# An antibody against a bacterial pleckstrin homology domain

The surface this antibody covers consists of a lysine-rich helix near the target's C-terminus, the short tail after it, and a neighbouring strand and loop. The target is a bacterial pleckstrin homology domain-containing protein from Archaea, and the binder is an Fv made of heavy (HC) and light (LC) variable domains. All structures and binding outcomes here come from computation, and none has been measured.

Target: MDMGFFSKNDIRMEEDAFIFKSKYFSYEIPYTDIKDVKLRDDIDLGRMITGTSGALSHYGNFKNDDYGSYDVIFHVTAKLLIVLEFGEEKHVVFNMGNVESTKDFYKKLKGKARLL

Starting Fv: VH: EVQLQESGPSLVKPSQTLSLTCSVTGDSITIDQVSWIRKFPGNKLEYMGYINRGGTTNYHPSLKSRISITRDTSKNQYYLQLNSVTTEDTATYYCASDVREVWGAGTTVTVSS VL: DIVLTQSPATLSVTPGDSVSLSCRASQSVIIELHWYQQKSHESPRLLIKYSDTLASGIPSRFSGSGSGTDFTLSINSVETEDFGMYFCQQAKSNPVTFGGGTKLEIK

Predicted complex (target, then binder):
Amino acid sequence: MDMGFFSKNDIRMEEDAFIFKSKYFSYEIPYTDIKDVKLRDDIDLGRMITGTSGALSHYGNFKNDDYGSYDVIFHVTAKLLIVLEFGEEKHVVFNMGNVESTKDFYKKLKGKARLL
Amino acid sequence: EVQLQESGPSLVKPSQTLSLTCSVTGDSITIDQVSWIRKFPGNKLEYMGYINRGGTTNYHPSLKSRISITRDTSKNQYYLQLNSVTTEDTATYYCASDVREVWGAGTTVTVSS
Amino acid sequence: DIVLTQSPATLSVTPGDSVSLSCRASQSVIIELHWYQQKSHESPRLLIKYSDTLASGIPSRFSGSGSGTDFTLSINSVETEDFGMYFCQQAKSNPVTFGGGTKLEIK
């Protein structure tokens, strides 16, 4: 049985939607559904409810006071995080493995969502 | 490429409502976020608010009780209303599309009896 | 509100000089700091977005740097068309705010 298509985290921008997937959650978020995109370097991710905590990354369902229950793909190699709000006060939080790629992804995502 | 142009009265009396129009012309016009900014005498800039692509507005807190930003997408026009003006509202008013990196030429409004 | 303090208020230079303009934020804006130029009787023109990214059509003699609270706009070899007002703008937190400006004038 080929299980490979669900074994990796997937963060990317398609023409009409932001793709945010792991083995714990799967999102395809149309850019028109994105309410806000922010950079933060001071977020407390809070408690991991269900997820994987590896040497280089943490991902899964988290809970904190800022966002309640929300989903995360966090690479420990960068201190910068992107916070995306969509739908009815739903949040996802992530970074791209280093500070510079996180900044670059953020700028492109803001542009795709036509947010400033 | 697009151009933005503000239009409206150049003189408004205190307590009246200031109404301005931002008209978008040019090639490949889309529905973009449009902001209103004003420059006071003395060169101080104030970001008044915006209307985003989806029609949601955000206003400067000090203006929230008397400002309204709206649009008519069929006319490619955006509108600013500022109620109950005083002489402190005398300024040059701009509309801008930040995604397109374009500002209008500005329109000067004097609030005076 | 995030306050942006620009210094100096006025900078007098000769064409060909290289200059740096400062913008300091009262709290971190990370990279959400943009620079505008405004000449007399013109609308503002975006120069730099996200601290260090040149806006469309802006000459490479302009550059930006900084992250967090301290930001710099640099002009390498000032040209006569560069004289005018320069404003920084933060877009990290509402309300969006501008600095008080730096006037770049001919010596």

Numbering runs sequentially along each chain, and residues without an HC or LC label belong to the target. At the start, the LC lies across L39, R40, L80 and the helix residues K103, Y106 and K107, while the HC meets A113, R114 and L116 at the chain's end. Each design is compared with the parent, the best design up to that point.

## The helix and its neighbours

Design 1 combines HC R53N with LC Y50V. HC R53, in CDR-H2, hydrogen-bonds to the A113 backbone and sits near the similarly charged R114, while LC Y50, in CDR-L2, rests against Y106 and K107. The design is a poorer predicted binder. The asparagine makes no lasting contact, and the valine reaches the same helix residues with a smaller side chain. Either shortening could be responsible.

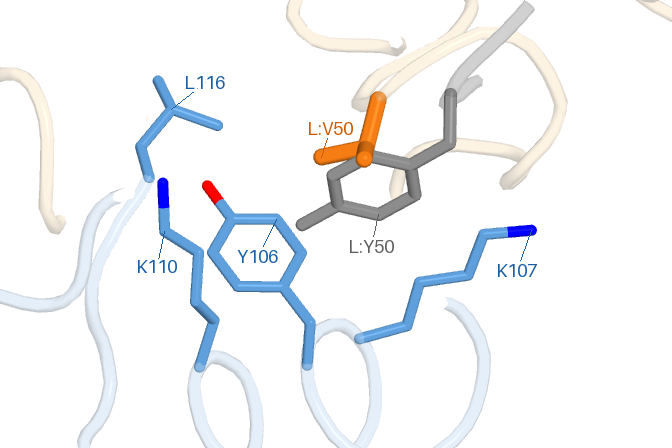
LC Y50V beside Y106 and K107, with the old side chain gray, the new one orange and target residues blue. Throughout, dashed lines are the polar contacts of just the one model drawn; a bond that most other predictions lack is treated as absent in the text.

Design 2 makes two CDR-L1 replacements, LC I30R and LC E32K. The isoleucine nestles against L39, R40 and L80, and the glutamate touches and hydrogen-bonds to Y106. By the model, this design is far less likely to bind. It cannot be placed reliably on the target, so its contacts are unknown. Adding positive charge opposite an already basic surface is a plausible cause.

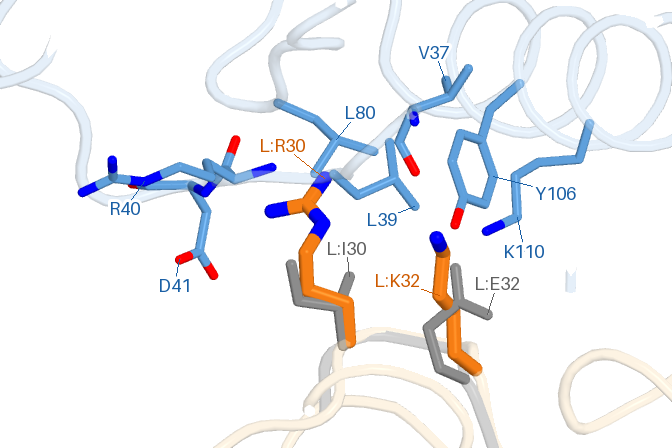
LC I30R and LC E32K, overlaid on the parent's pose, near L39, R40, L80 and Y106.

Design 3 carries LC E32D alone, shortening the acid that bonds to Y106 by one methylene. The replacement is predicted to improve binding, and this design becomes the parent. Aspartate keeps both the hydrogen bond and the packing, so the contacts do not explain the gain. Perhaps the shorter side chain gives up less freedom on binding.

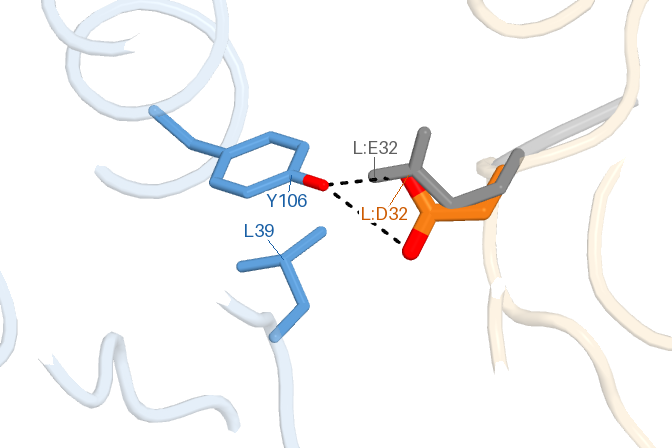
LC E32D with L39 and Y106.

Design 4 pairs HC R100D with LC T53W. HC R100, in CDR-H3, lies near the positive charge of R114, and LC T53, in CDR-L2, hydrogen-bonds to K107. Together they are predicted to be harmful. The aspartate only grazes L116 and forms no salt bridge with R114, while the tryptophan leans on K107 without the hydrogen bond. Losing that bond may outweigh any relief of charge repulsion.

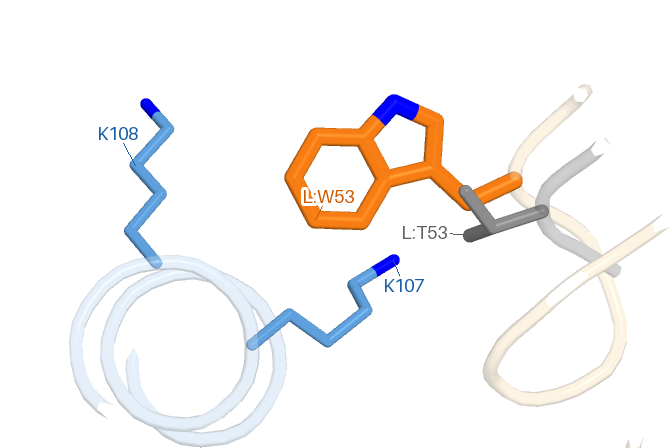
LC T53W near K107 and K108.

## The tail and the nearby strand

Design 5 alters CDR-H3 with HC V99Q and HC R100L, replacing a valine that lies against R114 and the arginine near that same residue. It is a better predicted binder and becomes the parent. The glutamine contacts L115 and hydrogen-bonds to its backbone. The leucine settles against L116, which also gains framework residue HC Y47 as a neighbour and loses HC D98. The pair seems to suit the tail, offering a polar partner for its backbone and a nonpolar one for its terminal leucine.

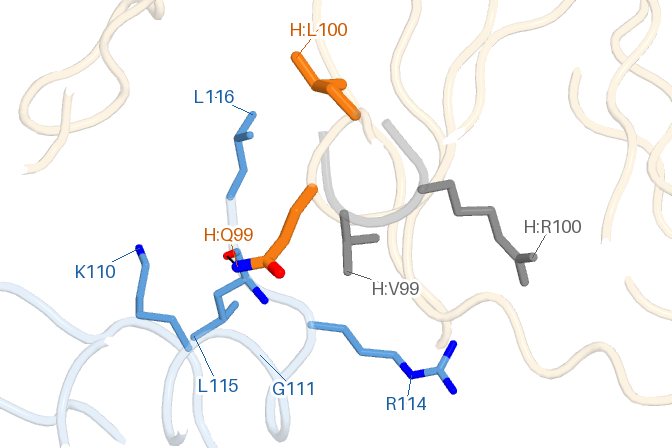
HC V99Q and HC R100L with R114, L115 and L116.

Design 6 introduces HC D32M and HC G54R. In the parent, the CDR-H1 aspartate rests against R114, and the CDR-H2 glycine has no consistent contact. The model makes this design more likely to bind, so both replacements are carried forward. Methionine only brushes R114, but the new arginine reaches K35 on the strand. HC R53 now lies against R114, and HC T30 bonds to R114 through its side chain instead of its backbone. The broader coverage may account for the gain, though neither replacement can be credited alone.

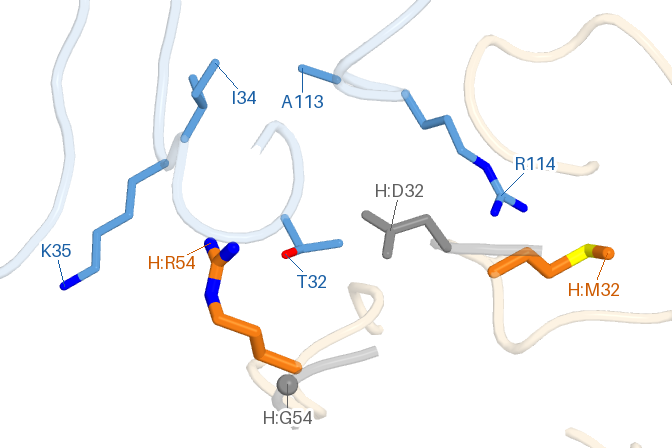
HC G54R and HC D32M near T32, K35 and R114.

Design 7 tries HC R54D and HC Q99K, changing the arginine against K35 and the glutamine bonded to the L115 backbone. It is a much poorer predicted binder. The aspartate forms a salt bridge with K35, but the lysine lies against R114 and L115 without the backbone bond. HC T30 and HC R53 lose their hold on R114, and LC A91 loses L116. A new salt bridge apparently cannot make up for a loosened grip on the tail.

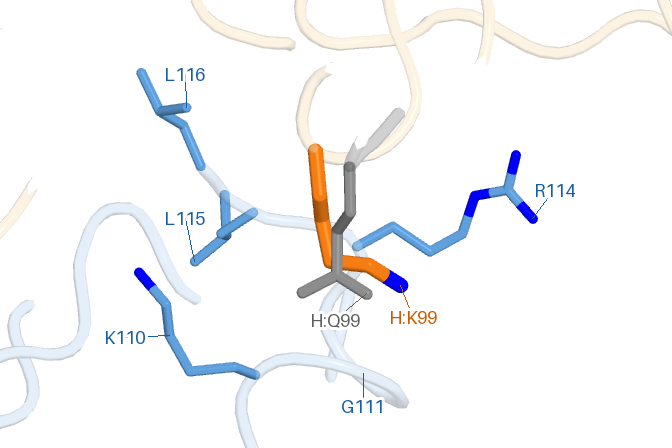
HC Q99K near K110, R114, L115 and L116.

## The helix face

Design 8 makes the single replacement LC Y50E, removing the ring that covers Y106 and K107. This is predicted to impair binding. Glutamate still touches K107 and forms a salt bridge with K110, as LC D32 now does too, but it loses Y106. Since valine also appears here in a poorer predicted binder, the ring's broad surface probably matters more than added charge pairing.

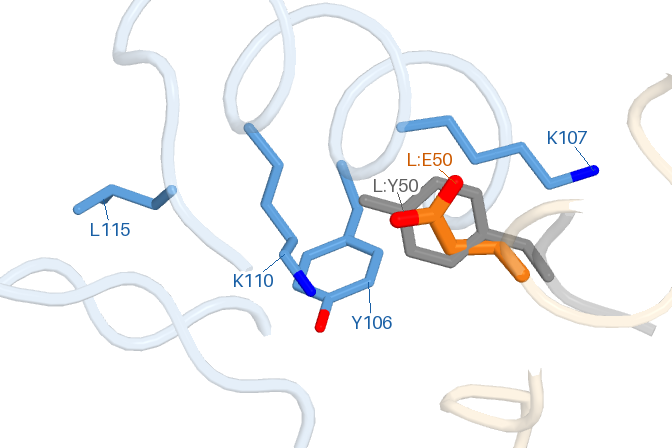
LC Y50E with Y106, K107 and K110.

Design 9 combines LC D32L and LC T53Y, replacing hydrogen-bond partners of Y106 and K107, respectively. The pair is predicted to be very harmful. The model finds no trustworthy arrangement of the complex, leaving no contacts to inspect. Trading small polar groups for bulkier ones may spoil the fit along the helix.

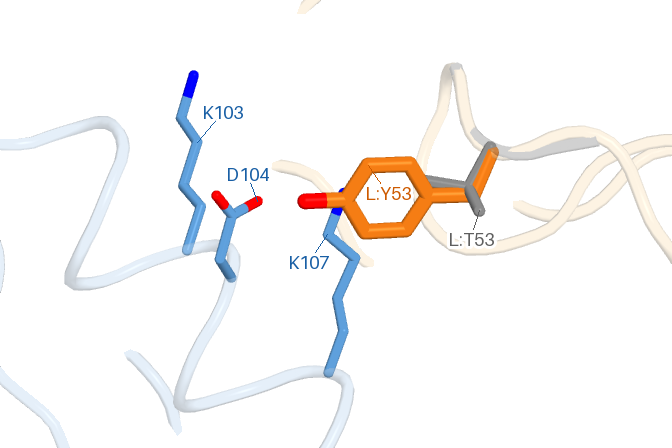
LC T53Y, overlaid on the parent's pose, near K103, D104 and K107.

## Across the tail and helix

Design 10 brings together HC M32Y and HC L100V. The methionine skims R114, and the leucine sits against L116. The result is less likely to bind, by the model. Tyrosine contacts R114 more fully, but HC T30 and HC R53 lose their bond and packing there, and valine hardly reaches L116. The ring may displace its neighbours, or valine may simply be too short.

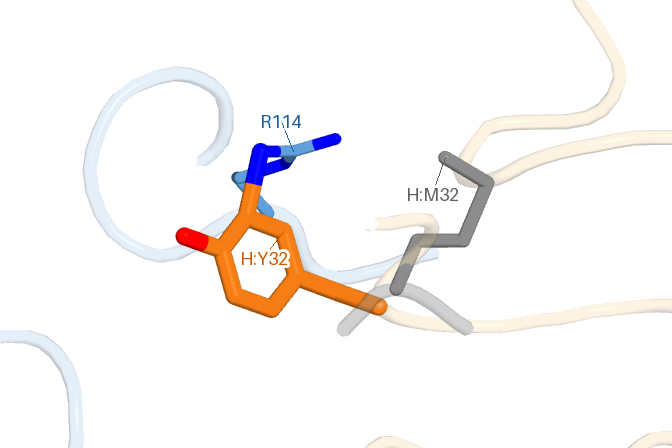
HC M32Y beside R114.

Design 11 carries LC D52F and LC A91V. The CDR-L2 aspartate forms a salt bridge with K107, and the CDR-L3 alanine touches L116. Predicted binding is about unchanged, and the parent stays. Phenylalanine makes only glancing contact with K107, while valine keeps the contact with L116. Either the salt bridge contributes little or the larger valine offsets its loss.

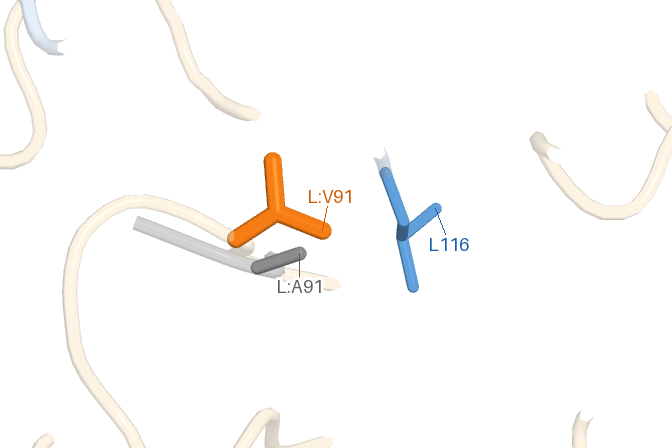
LC A91V beside L116.

Design 12 pairs HC T30S with LC I31Y. The threonine hydrogen-bonds to R114, and the CDR-L1 isoleucine lies against L39 and K103. This is a poorer predicted binder. Serine keeps the bond, tyrosine adds L80 to the existing contacts, and LC D52 gains a salt bridge with K103. These contacts do not explain the decline, although the larger ring might fit awkwardly.

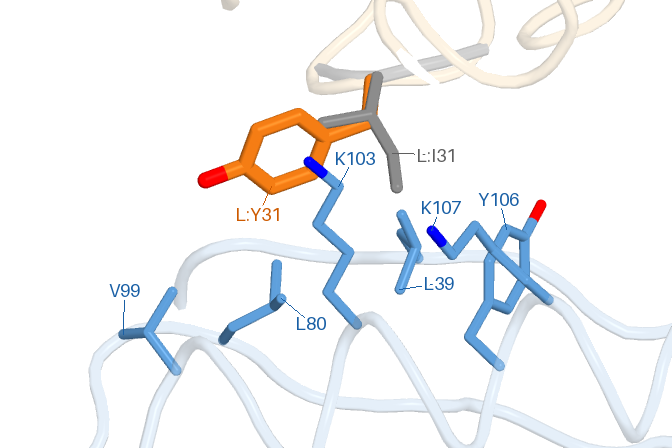
LC I31Y among L39, L80, K103 and Y106.

Design 13 tests HC R53H and LC T53S. The arginine lies against R114 despite their shared charge, and the threonine bonds to K107. The pair is predicted to be harmless, with no real gain, and is not kept. Histidine touches T32 and bonds to its backbone, while serine preserves the K107 bond. R114 loses HC T30 but gains a salt bridge with HC D27 and a bond to the HC I31 backbone. These exchanges seem to balance.

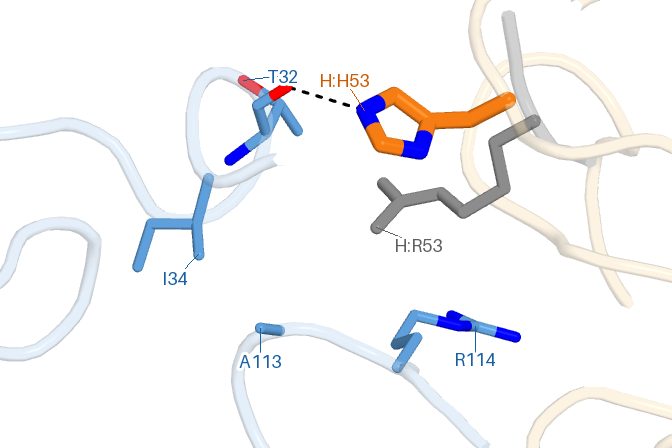
HC R53H near T32, A113 and R114.

## The heavy chain around R114, L115 and L116

Design 14 enlarges the leucine that meets L116, through HC L100W alone. The model finds it about as likely to bind as the parent, which remains in place. Tryptophan contacts L116, but HC Y47 no longer does, so the ring may merely take over surface that was already covered.

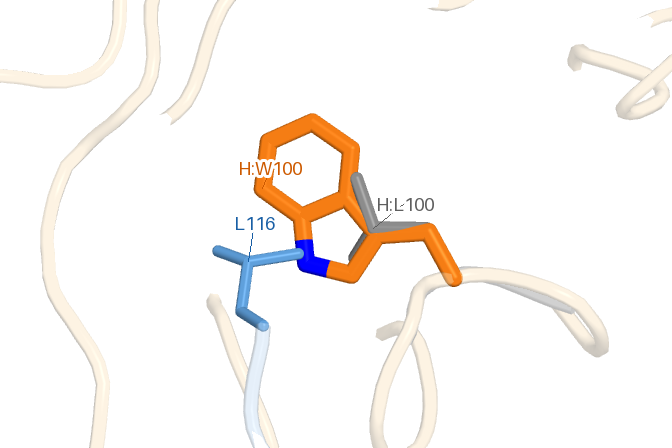
HC L100W beside L116.

Design 15 changes CDR-H1 with HC T30A and HC I31T. The threonine bonds to R114, which the isoleucine only just reaches. The pair is predicted to be neutral and is set aside. Alanine loses contact, but the new threonine supplies a hydrogen bond to R114, and HC R53 shifts from R114 to T32 and the Y31 backbone. The bond to R114 can apparently come from either position.

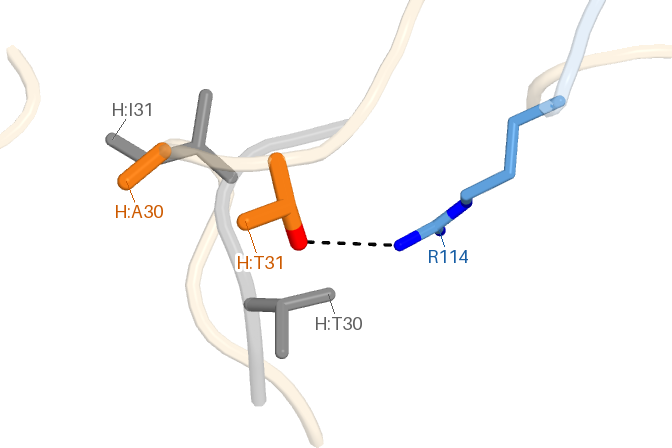
HC I31T and HC T30A beside R114.

Design 16 makes HC Q99Y alone, replacing the glutamine that touches L115 and bonds to its backbone. The replacement is predicted to be harmful. Tyrosine lies against both L115 and L116 but lacks the hydrogen bond. Together with the lysine in design 7, this suggests that the backbone bond is worth more than extra packing.

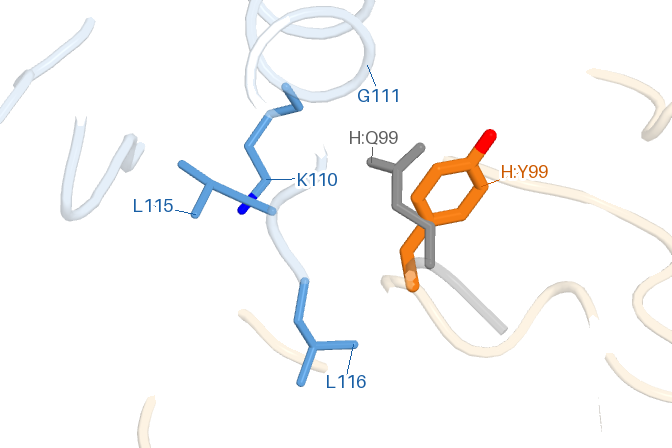
HC Q99Y near G111, L115 and L116.

Design 17 combines HC D98Y with LC T53Y. In the parent, the CDR-H3 aspartate lies against R114 and forms a salt bridge with it, while the threonine bonds to K107. The pair is predicted to impair binding severely. The HC tyrosine scarcely reaches R114, the LC tyrosine makes no stable contact, and HC T30 and HC R53 also let go of R114. Losing polar anchors on both tail and helix is the likely cause.

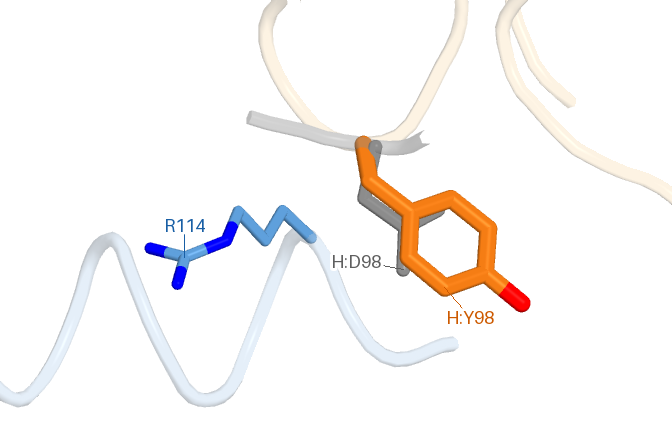
HC D98Y beside R114.

## What this surface asks of a binder

The best design overall is design 6, carrying LC E32D and HC D32M, G54R, V99Q and R100L. It is a far better predicted binder than the starting Fv, and its interface is modelled with confidence.

Final Fv: VH: EVQLQESGPSLVKPSQTLSLTCSVTGDSITIMQVSWIRKFPGNKLEYMGYINRRGTTNYHPSLKSRISITRDTSKNQYYLQLNSVTTEDTATYYCASDQLEVWGAGTTVTVSS VL: DIVLTQSPATLSVTPGDSVSLSCRASQSVIIDLHWYQQKSHESPRLLIKYSDTLASGIPSRFSGSGSGTDFTLSINSVETEDFGMYFCQQAKSNPVTFGGGTKLEIK

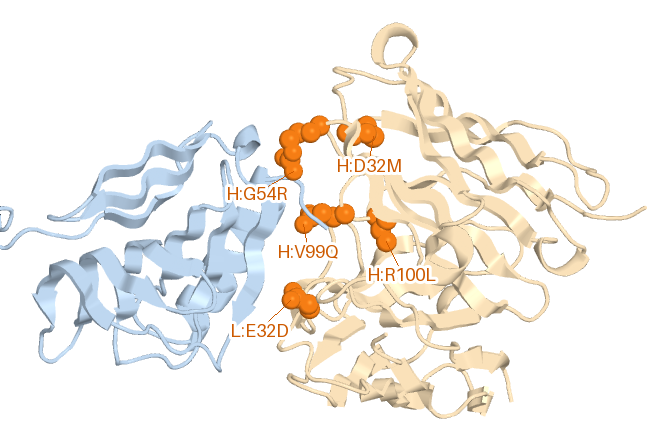
The whole final complex, with the target pale blue, the binder pale orange and side chains that differ from the start as orange spheres.

On the helix, the predictions favor a short acid at LC 32 to bond with Y106, tyrosine at LC 50 to cover Y106 and K107, and a small hydroxyl side chain at LC 53 to bond with K107. Isoleucines at LC 30 and LC 31 cover the patch around L39, while the LC D52 salt bridge may be dispensable.

On the tail, they favor glutamine at HC 99 for the L115 backbone and a large nonpolar residue, leucine or tryptophan, at HC 100 for L116. HC D98 pairs with R114 and looks worth keeping, while the other partners of R114 can vary. HC R54 extends the interface to K35, though its individual contribution is uncertain.

The predictions argue against adding positive charge to CDR-L1, putting large rings at LC 53, and giving up the LC 50 ring or the HC 99 backbone bond for other contacts. Several of these preferences rest on paired replacements, so they are less certain than those isolated at LC 32, LC 50 and HC 99.